The target is serine acetyltransferase from Bacteroidales.

Target sequence: MTKNHYKSRKSIKYNLFFTFVYLMLIFPEFRNIFYMRMGRFWRYLLFWFPPLSTLHIWTPSARIGGGLYIGHGWGTVINAYRIGRNCVIGQNCTIGSRNLKEPVLEDNVKVWAHAVVLGDIVVEENSNIGAGAVVVKNVPKSSVVVPAKSSIIRMNGEKVNILL

Starting binder sequence: SELEEFVSILKANGVDPELVDATKAEAQAEGYSDRITRTIIFIKAMKAYYDEVAEDAEDEEDEEFLEDLADLIDDYEANLAYLKAQ

Backbone model:
Amino acid sequence: MTKNHYKSRKSIKYNLFFTFVYLMLIFPEFRNIFYMRMGRFWRYLLFWFPPLSTLHIWTPSARIGGGLYIGHGWGTVINAYRIGRNCVIGQNCTIGSRNLKEPVLEDNVKVWAHAVVLGDIVVEENSNIGAGAVVVKNVPKSSVVVPAKSSIIRMNGEKVNILL
Amino acid sequence: SELEEFVSILKANGVDPELVDATKAEAQAEGYSDRITRTIIFIKAMKAYYDEVAEDAEDEEDEEFLEDLADLIDDYEANLAYLKAQ
């Protein structure tokens, strides 16, 4: 094979890759996940095409299983040790370390909006972390976690206890 | 329109025009929004790109790229499933 045929194939590969880069710049719905998965293969271009500043994924892509869905992503920080396949993470979530240890999310875990998952814990497969829940202990498989309900504890200067 | 711009960019840069046009027509016949339609087209174009890269894969770096690309395609499929469920 000639050197010209090899260059033609490499040119097509790069041309198509940069086409996807260009599309995700114009159509932001593709952007956050594209940066997460492909950033190491074009990171010298990141200076010119910065990721959206409102979503922070610190978990390396190699430790995130395929099929991740991030709903909107605004205000979400993802710093898990590992994320399994087919997980869902909403907006304004914090998945973070505690005492320098990061959580594990197993397969098919859903973390709904405004939820907080911290520390050296495992959220086992098929579990749902309900919106606004704060989780700092292991969650057994196939669980649904809900946040504590709000209470009125003072009304007109008097102590009350009214569950909302 | 934004959908026509999206389609035009893909065709101009070597994505099979018949693939793009057929996918658009099928998605529009199903009544899908432009965003869902763009997502379907993007996934199919990336799958075609995957096949081209895989045909020429020579070393471990190429295999790592293909693994990351496969994970990316899976992520967009999950996004598509979410969009369709709305």
């Amino acid at each position: 094979m000639t050197k010209n045929h090899y260059k033609s194939r490499k040119s097509i590969k790069y041309n198509l890759f940069f086409t996807f880069v260009y599309l995700m710049l114009i159509f932001p719905e593709f952007r956050n996940i594209f940066y997460m998965r492909m950033g190491r293969f074009w990171r010298y271009l990141l200076f010119w095409f910065p990721p959206l500043s409102t979503l922070h994924i610190w978990t390396p892509s190699a430790r995130i299983g395929g099929g991740l869905y991030i709903g909107h992503g605004w205000g979400t920080v993802i710093n898990a040790y590992r994320i399994g396949r087919n997980c869902v993470i909403g907006q304004n979530c914090t998945i973070g370390s505690r005492n320098l240890k990061e959580p594990v999310l197993e397969d098919n875990v859903k973390v709904w909006a405004h939820a907080v998952v911290l520390g050296d814990i495992v959220v086992e497969e098929n579990s749902n972390i309900g919106a606004g829940a704060v989780v700092v202990k292991n969650v057994p498989k196939s669980s649904v976690v809900v946040p504590a309900k709000s209470s009125i504890i003072r009304m007109n200067g008097e102590k009350v206890n009214i569950l909302l | 329109s934004e959908l026509e711009e999206f389609v035009s960019i893909l065709k101009a840069n070597g994505v099979d025009p018949e693939l793009v046009d057929a996918t658009k027509a099928e998605a529009q016949a199903e009544g899908y929004s432009d965003r869902i339609t763009r997502t379907i087209i993007f996934i199919k174009a990336m799958k075609a790109y995957y096949d081209e890269v895989a045909e020429d894969a020579e070393d471990e770096e190429d295999e790592e790229f293909l693994e990351d690309l496969a994970d990316l395609i899976d992520d967009y499929e999950a996004n598509l499933a979410y969009l369709k469920a709305q």

All structures and effects of mutations described here were inferred from computational predictions, not measured.

The first candidate was R38M+F42I, both in helix 3 of the binder. R38 had packed on target F27 and formed a salt bridge with E29, while F42 lay against target F20, L23 and F30. With both in place, the binder appeared in the prediction to outbind the starting design by a wide margin. M38 kept the F27 contact, I42 settled on target F20 and M24, and binder R35 took over the E29 salt bridge while also touching F27. Binder V15 reached target F20, although F6 and F65 lost some packing. The slimmer side chains may have fitted this hydrophobic patch better, but neither was tested alone. This became the parent sequence, meaning the best design so far, on which further mutations were made.

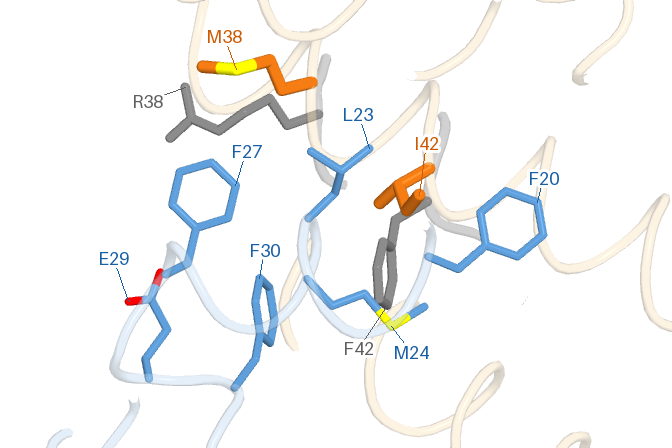
R38M and F42I near target F20, L23, M24, F27, E29 and F30, with old side chains in gray, new ones in orange and target residues in blue. These views use one predicted model apiece and draw its polar contacts as dashes; the discussion ignores those that don't recur across predictions.

Y76Q changed a helix 4 tyrosine that rested on target M24 and F30. It was expected to lower affinity sharply, and the binder could no longer be placed reliably on the target. Glutamine probably could not replace a broad ring between those nonpolar side chains.

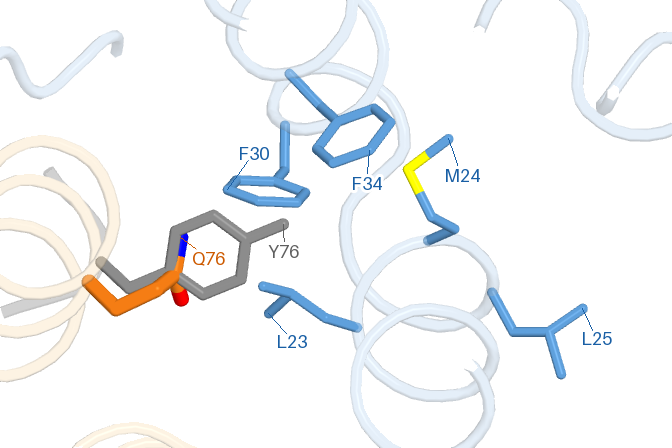
Y76Q with target M24, F30 and F34.

One turn along, N79D altered a residue touching target F30 and Y69. The prediction was that it left the binder binding much less tightly, with no dependable pose. Aspartate is about the size of asparagine, so the likely problem was a negative charge beside aromatic rings, or the loss of the amide's hydrogen bond donor.

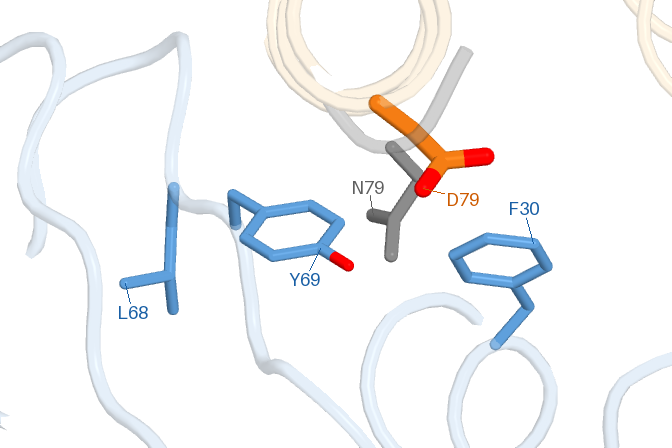
N79D beside target F30, L68 and Y69.

Next came D75S in helix 4. D75 packed on target I33, paired with R37 and hydrogen bonded to the backbone of G67 and L68. With serine there, the modelled binder fell far short of the parent sequence, and its position became uncertain. Serine is short and neutral, so it presumably could not engage both the arginine and the loop.

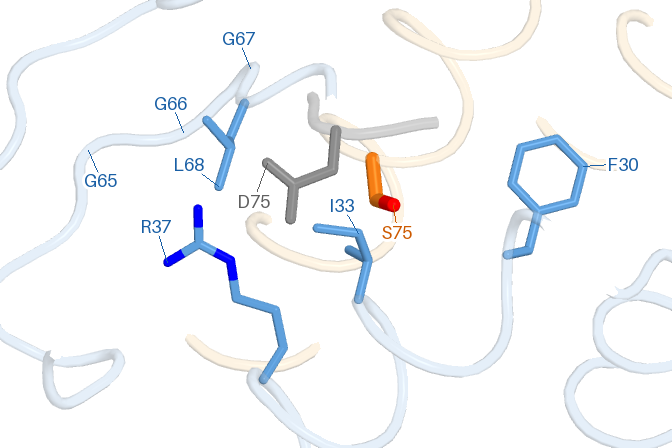
D75S, overlaid on the earlier design's pose, with target I33, R37, G67 and L68.

R35A+A45S changed two helix 3 residues: R35, which met target F27 and E29, and A45, which touched target F20. The pair was expected to cut affinity heavily, and no trustworthy complex emerged. Alanine cannot form the salt bridge, and serine would bring a hydroxyl up to a hydrophobic ring. Either could have been responsible.

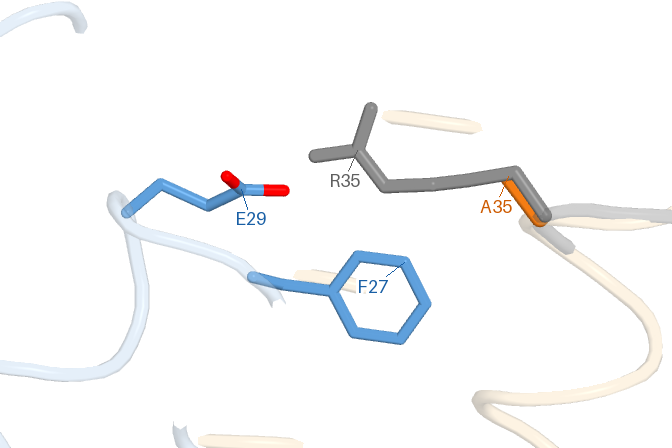
R35A, overlaid on the earlier design's pose, with target F27 and E29.

In M46H+D71L, the helix 3 methionine had packed on target F20 and M24, and the helix 4 aspartate had touched target G66 and formed a salt bridge with R37. Predicted binding was far weaker. H46 kept only F20, L71 merely packed on R37, and the pose shifted so that binder F6, I9 and L10 in helix 1 left target L23. Losing a charge pair while making a hydrophobic contact more polar plausibly unseated the binder.

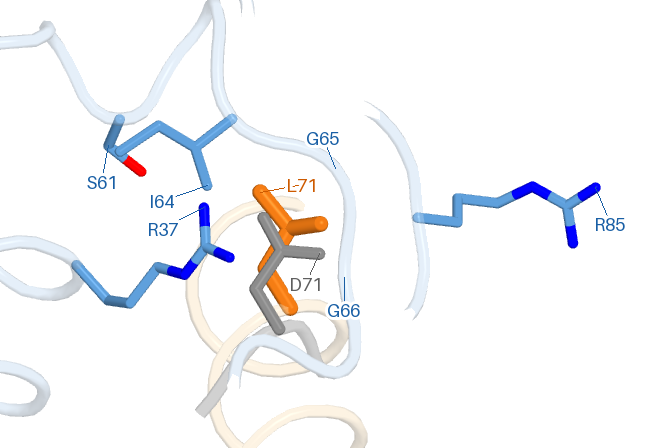
D71L near target R37, G66 and R85.

M46I+D56E, both in helix 3, changed that same methionine along with an aspartate that touched target R9 and paired with K13. This binder was computed to underperform the parent sequence badly. I46 reached only F20, E56 found no lasting partner, and binder I42 also lost target M24. Binder D59 and E64 gained salt bridges to target R9 and R40, and F65 touched F41, evidently without compensating. Both replacements at position 46 had lost M24, suggesting that methionine's reach mattered, though neither was tested alone.

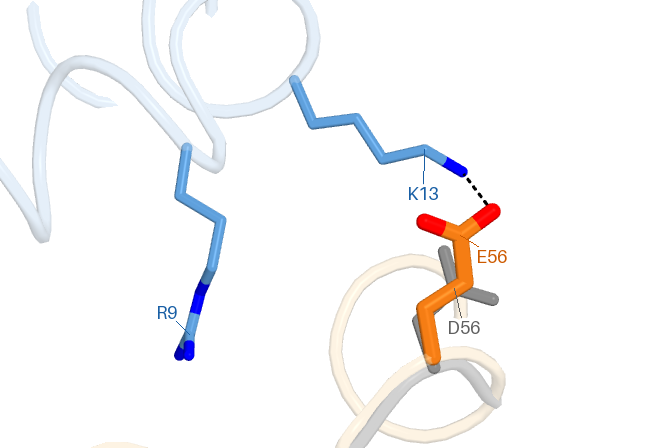
D56E with target R9 and K13.

R35L+T39E replaced the arginine at target F27 and E29, plus a helix 3 threonine resting on target F30. Expected affinity dropped steeply, and the model found no convincing way to dock the binder. Besides removing the salt bridge, the pair would have put an acid near target F30 and E29, where it could be both poorly solvated and repelled.

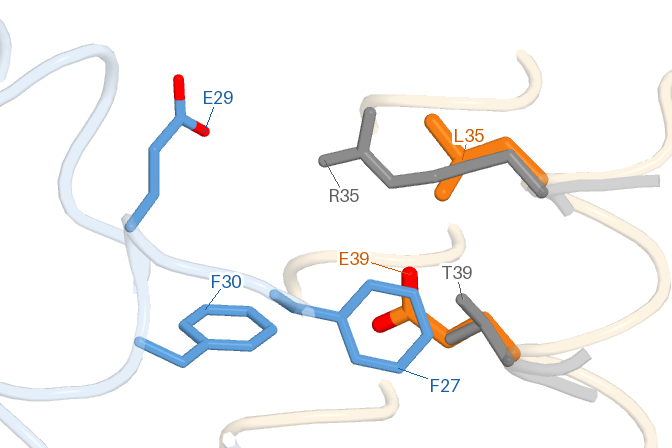
R35L and T39E near target F27, E29 and F30.

R35F changed only the arginine that lay on target F27 and paired with E29. By the prediction, it left the binder binding far less tightly, with no reliable placement. A phenyl ring could in principle pack on F27, so the result suggested that arginine's charge and reach toward E29 mattered more than hydrophobic bulk.

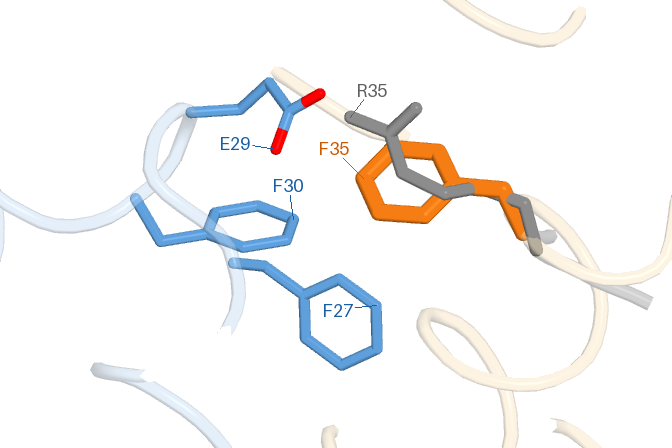
R35F beside target F27, E29 and F30.

A45G removed the methyl group that touched target F20 from helix 3. With glycine in place, the binder was predicted to outbind the parent sequence. G45 only grazed F20, and binder T39 lost its contact with target F30, so the contacts did not explain the gain. Glycine usually destabilizes a helix, but here it may have given the F20 ring room. A45G was carried forward.

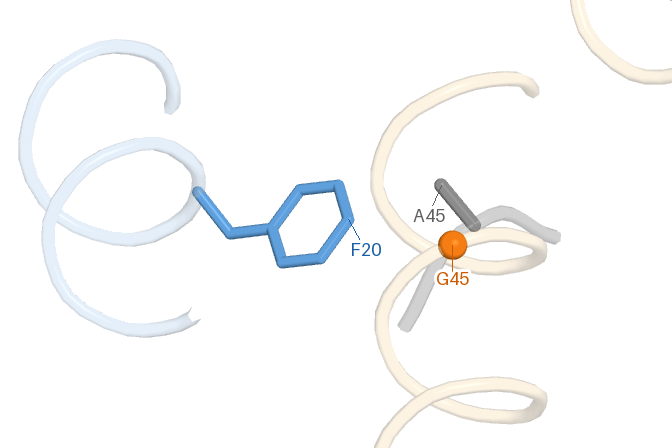
A45G next to target F20.

I42L+D62Y combined a change at the isoleucine, which by then packed on target F20, L23 and M24, with one at a helix 4 aspartate that had no consistent partner. The pair was expected to raise affinity. L42 touched the same residues, Y62 just brushed target I12, and binder Y49 lost its hydrogen bond to the target K13 backbone. Leucine's shape or greater helix propensity may have helped, but the contacts gave no clear reason, and neither mutation could be credited alone. Both joined the parent sequence.

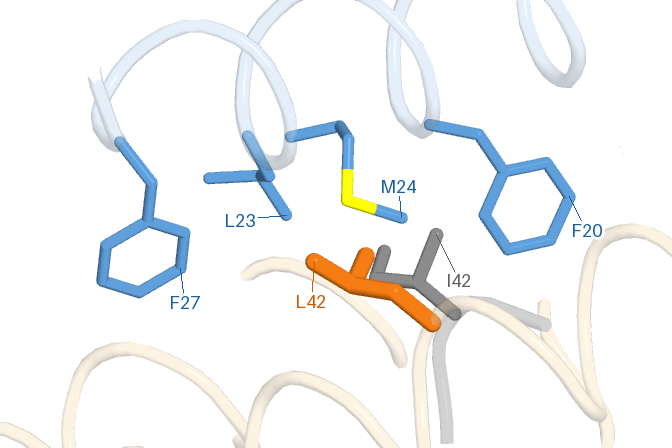
I42L among target F20, L23, M24 and F27.

D75T+Y82I changed, in helix 4, the aspartate held by target R37 and the G67 and L68 backbone, and a tyrosine lying on target Y69 and V88. Modelled binding was much weaker, and the arrangement of the complex was unclear. Threonine lacks the carboxylate just as serine did, which could have been enough, so little could be concluded about position 82.

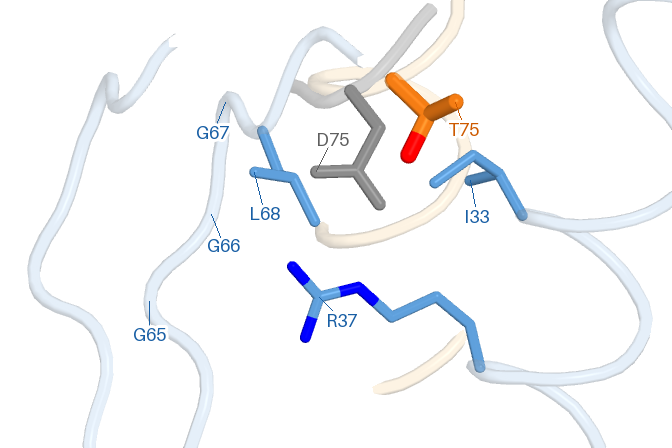
D75T, overlaid on the earlier design's pose, with target I33, R37, G67 and L68.

Y76F removed only a hydroxyl. In this parent sequence, Y76 packed on target M24 and F30 and also hydrogen bonded to the F30 backbone. The binder appeared, in the prediction, to underperform the parent sequence by a long way. F76 kept the packing but lost the hydrogen bond, while binder L42 lost target L23 and D68 gained target M38. Taken with Y76Q, this suggested that the site needed both the ring and the polar group it positioned.

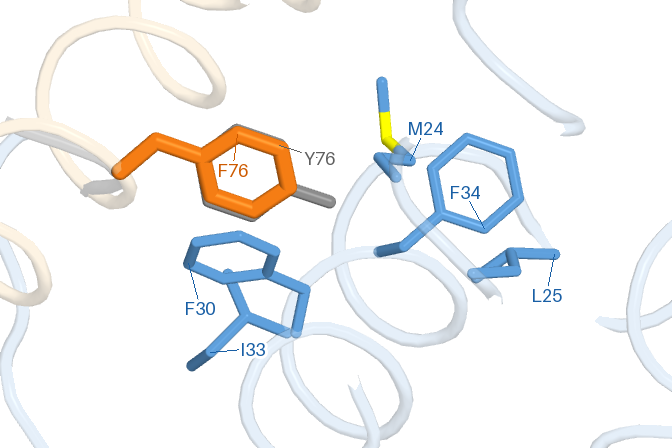
Y76F with target M24, F30 and F34.

N13L+Y82A altered a helix 1 asparagine touching target T19 and the tyrosine on target Y69 and V88. It was expected to lower affinity, though less drastically than the earlier losses. L13 added target L16, but binder Y49 lost that same residue. A82 kept Y69 without reaching V88, and binder Y76 gained a hydrogen bond to the target M24 backbone. The leucine may simply have displaced an existing contact, while the alanine covered less surface. The parent sequence stayed as it was.

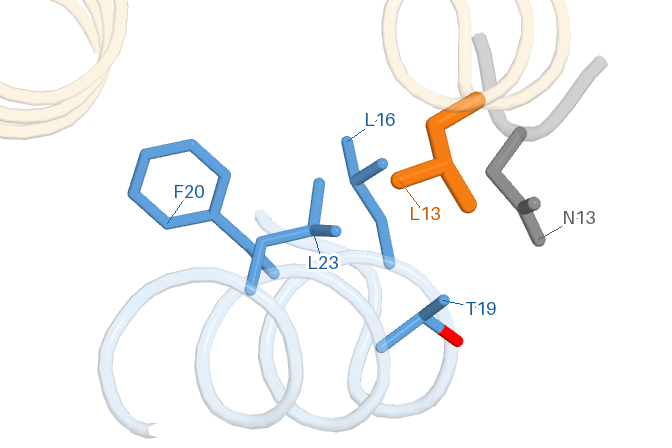
N13L near target L16, T19, F20 and L23.

R35V+Y82R replaced the binder's partner for target F27 and E29 and its partner for Y69 and V88. Predicted binding became far weaker, with no credible pose. Every replacement of R35 had ended this way, so the missing arginine was the simpler explanation, although a charge beside Y69 and V88 may have contributed.

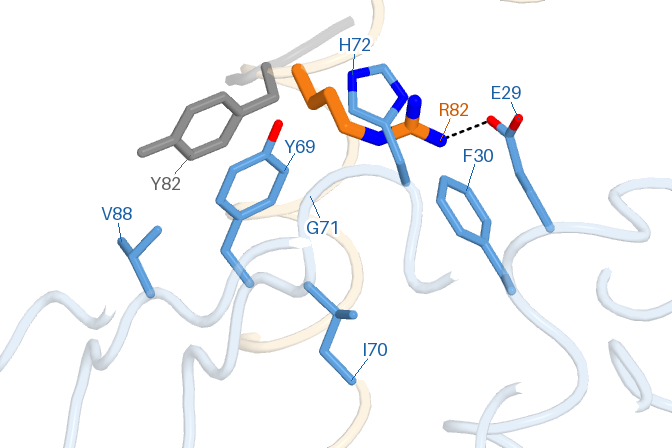
Y82R near target E29, F30, Y69 and V88.

In M38L+F65T, the binder's helix 3 methionine had touched target F27, and its helix 4 phenylalanine had packed on target F17 and M38. With these mutations, the modelled binder trailed the parent sequence considerably. L38 still met F27, whereas T65 made no persistent contact. That pointed toward the lost aromatic ring, without clearing the leucine.

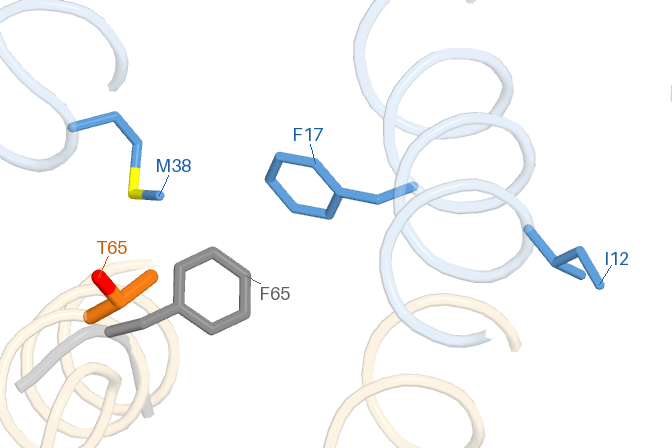
F65T with target I12, F17 and M38.

D75I put a hydrophobic residue in place of the aspartate that contacted target I33, R37, G67 and L68. It was expected to reduce affinity greatly, and the binder had no well-defined position. Isoleucine might suit I33, but it can neither pair with arginine nor accept backbone hydrogen bonds through its side chain. Serine, threonine and isoleucine together pointed to a need for the carboxylate.

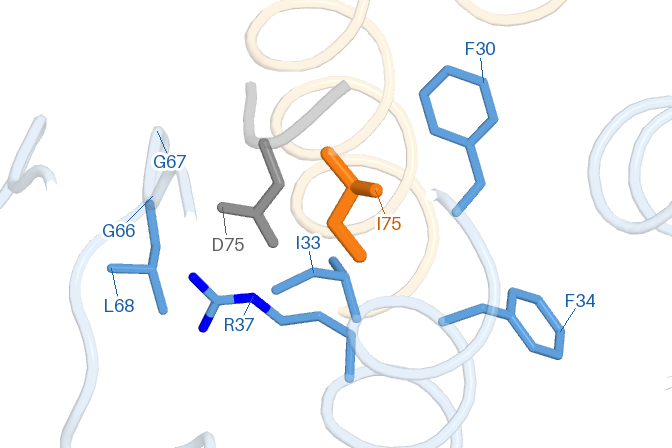
D75I, overlaid on the earlier design's pose, with target I33, R37, G67 and L68.

E52D+L83Y changed two peripheral residues. E52 in helix 3 only skimmed target S11 and K13, and L83 in helix 4 only skimmed target E29 and F30. The prediction had the binder binding much less tightly. Yet D52 gained a salt bridge and a backbone hydrogen bond with K13, and Y83 packed on E29. Binder N13, Y49 and D75 also added interactions with target T19, K13 and L68, respectively. The contacts did not account for the loss, a reminder that more contacts need not mean a better design.

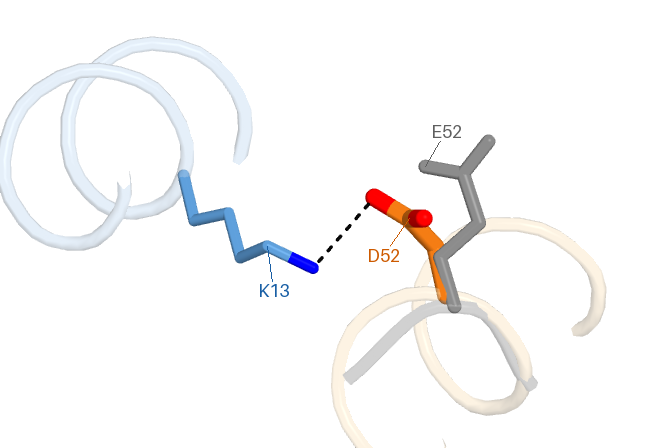
E52D beside target K13.

The best design overall was therefore the one reached with I42L+D62Y, which differed from the start by R38M+F42L+A45G+D62Y. It was predicted to bind far better than the starting design, and its interface was modelled with confidence.

Final binder sequence: SELEEFVSILKANGVDPELVDATKAEAQAEGYSDRITMTIILIKGMKAYYDEVAEDAEDEEYEEFLEDLADLIDDYEANLAYLKAQ

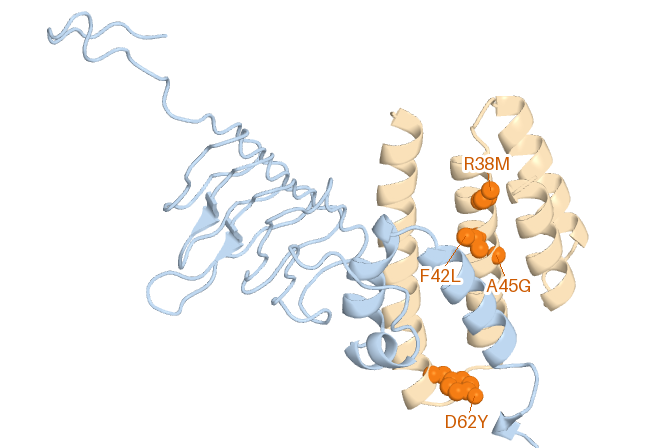
The final complex, with the target in pale blue, the binder in pale orange and the side chains that differ from the start as orange spheres.

The predictions favored a binder that covered the target's hydrophobic surface around F17, F20, L23, M24, F27 and F30 with well-fitted side chains. That meant M38, L42 and M46 on the binder, very little bulk at position 45, and aromatic Y49 and F65, with helix 1 resting on target L23. Binder L72 packed on target I33, F34, R37 and M38, though neither it nor Y49 was varied.

They also favored specific polar anchors. The best supported were binder R35 toward target E29, D75 toward target R37 and the G67 and L68 backbone, Y76 with both ring and hydroxyl at target F30, and neutral N79 between target F30 and Y69. Binder D71 at target R37 and Y82 at Y69 and V88 also looked worth keeping, but were changed only in pairs. The changes to avoid, by these predictions, were trading those anchors for hydrophobic or smaller side chains, putting acids beside target F30, and assuming that extra contacts at the rim would help.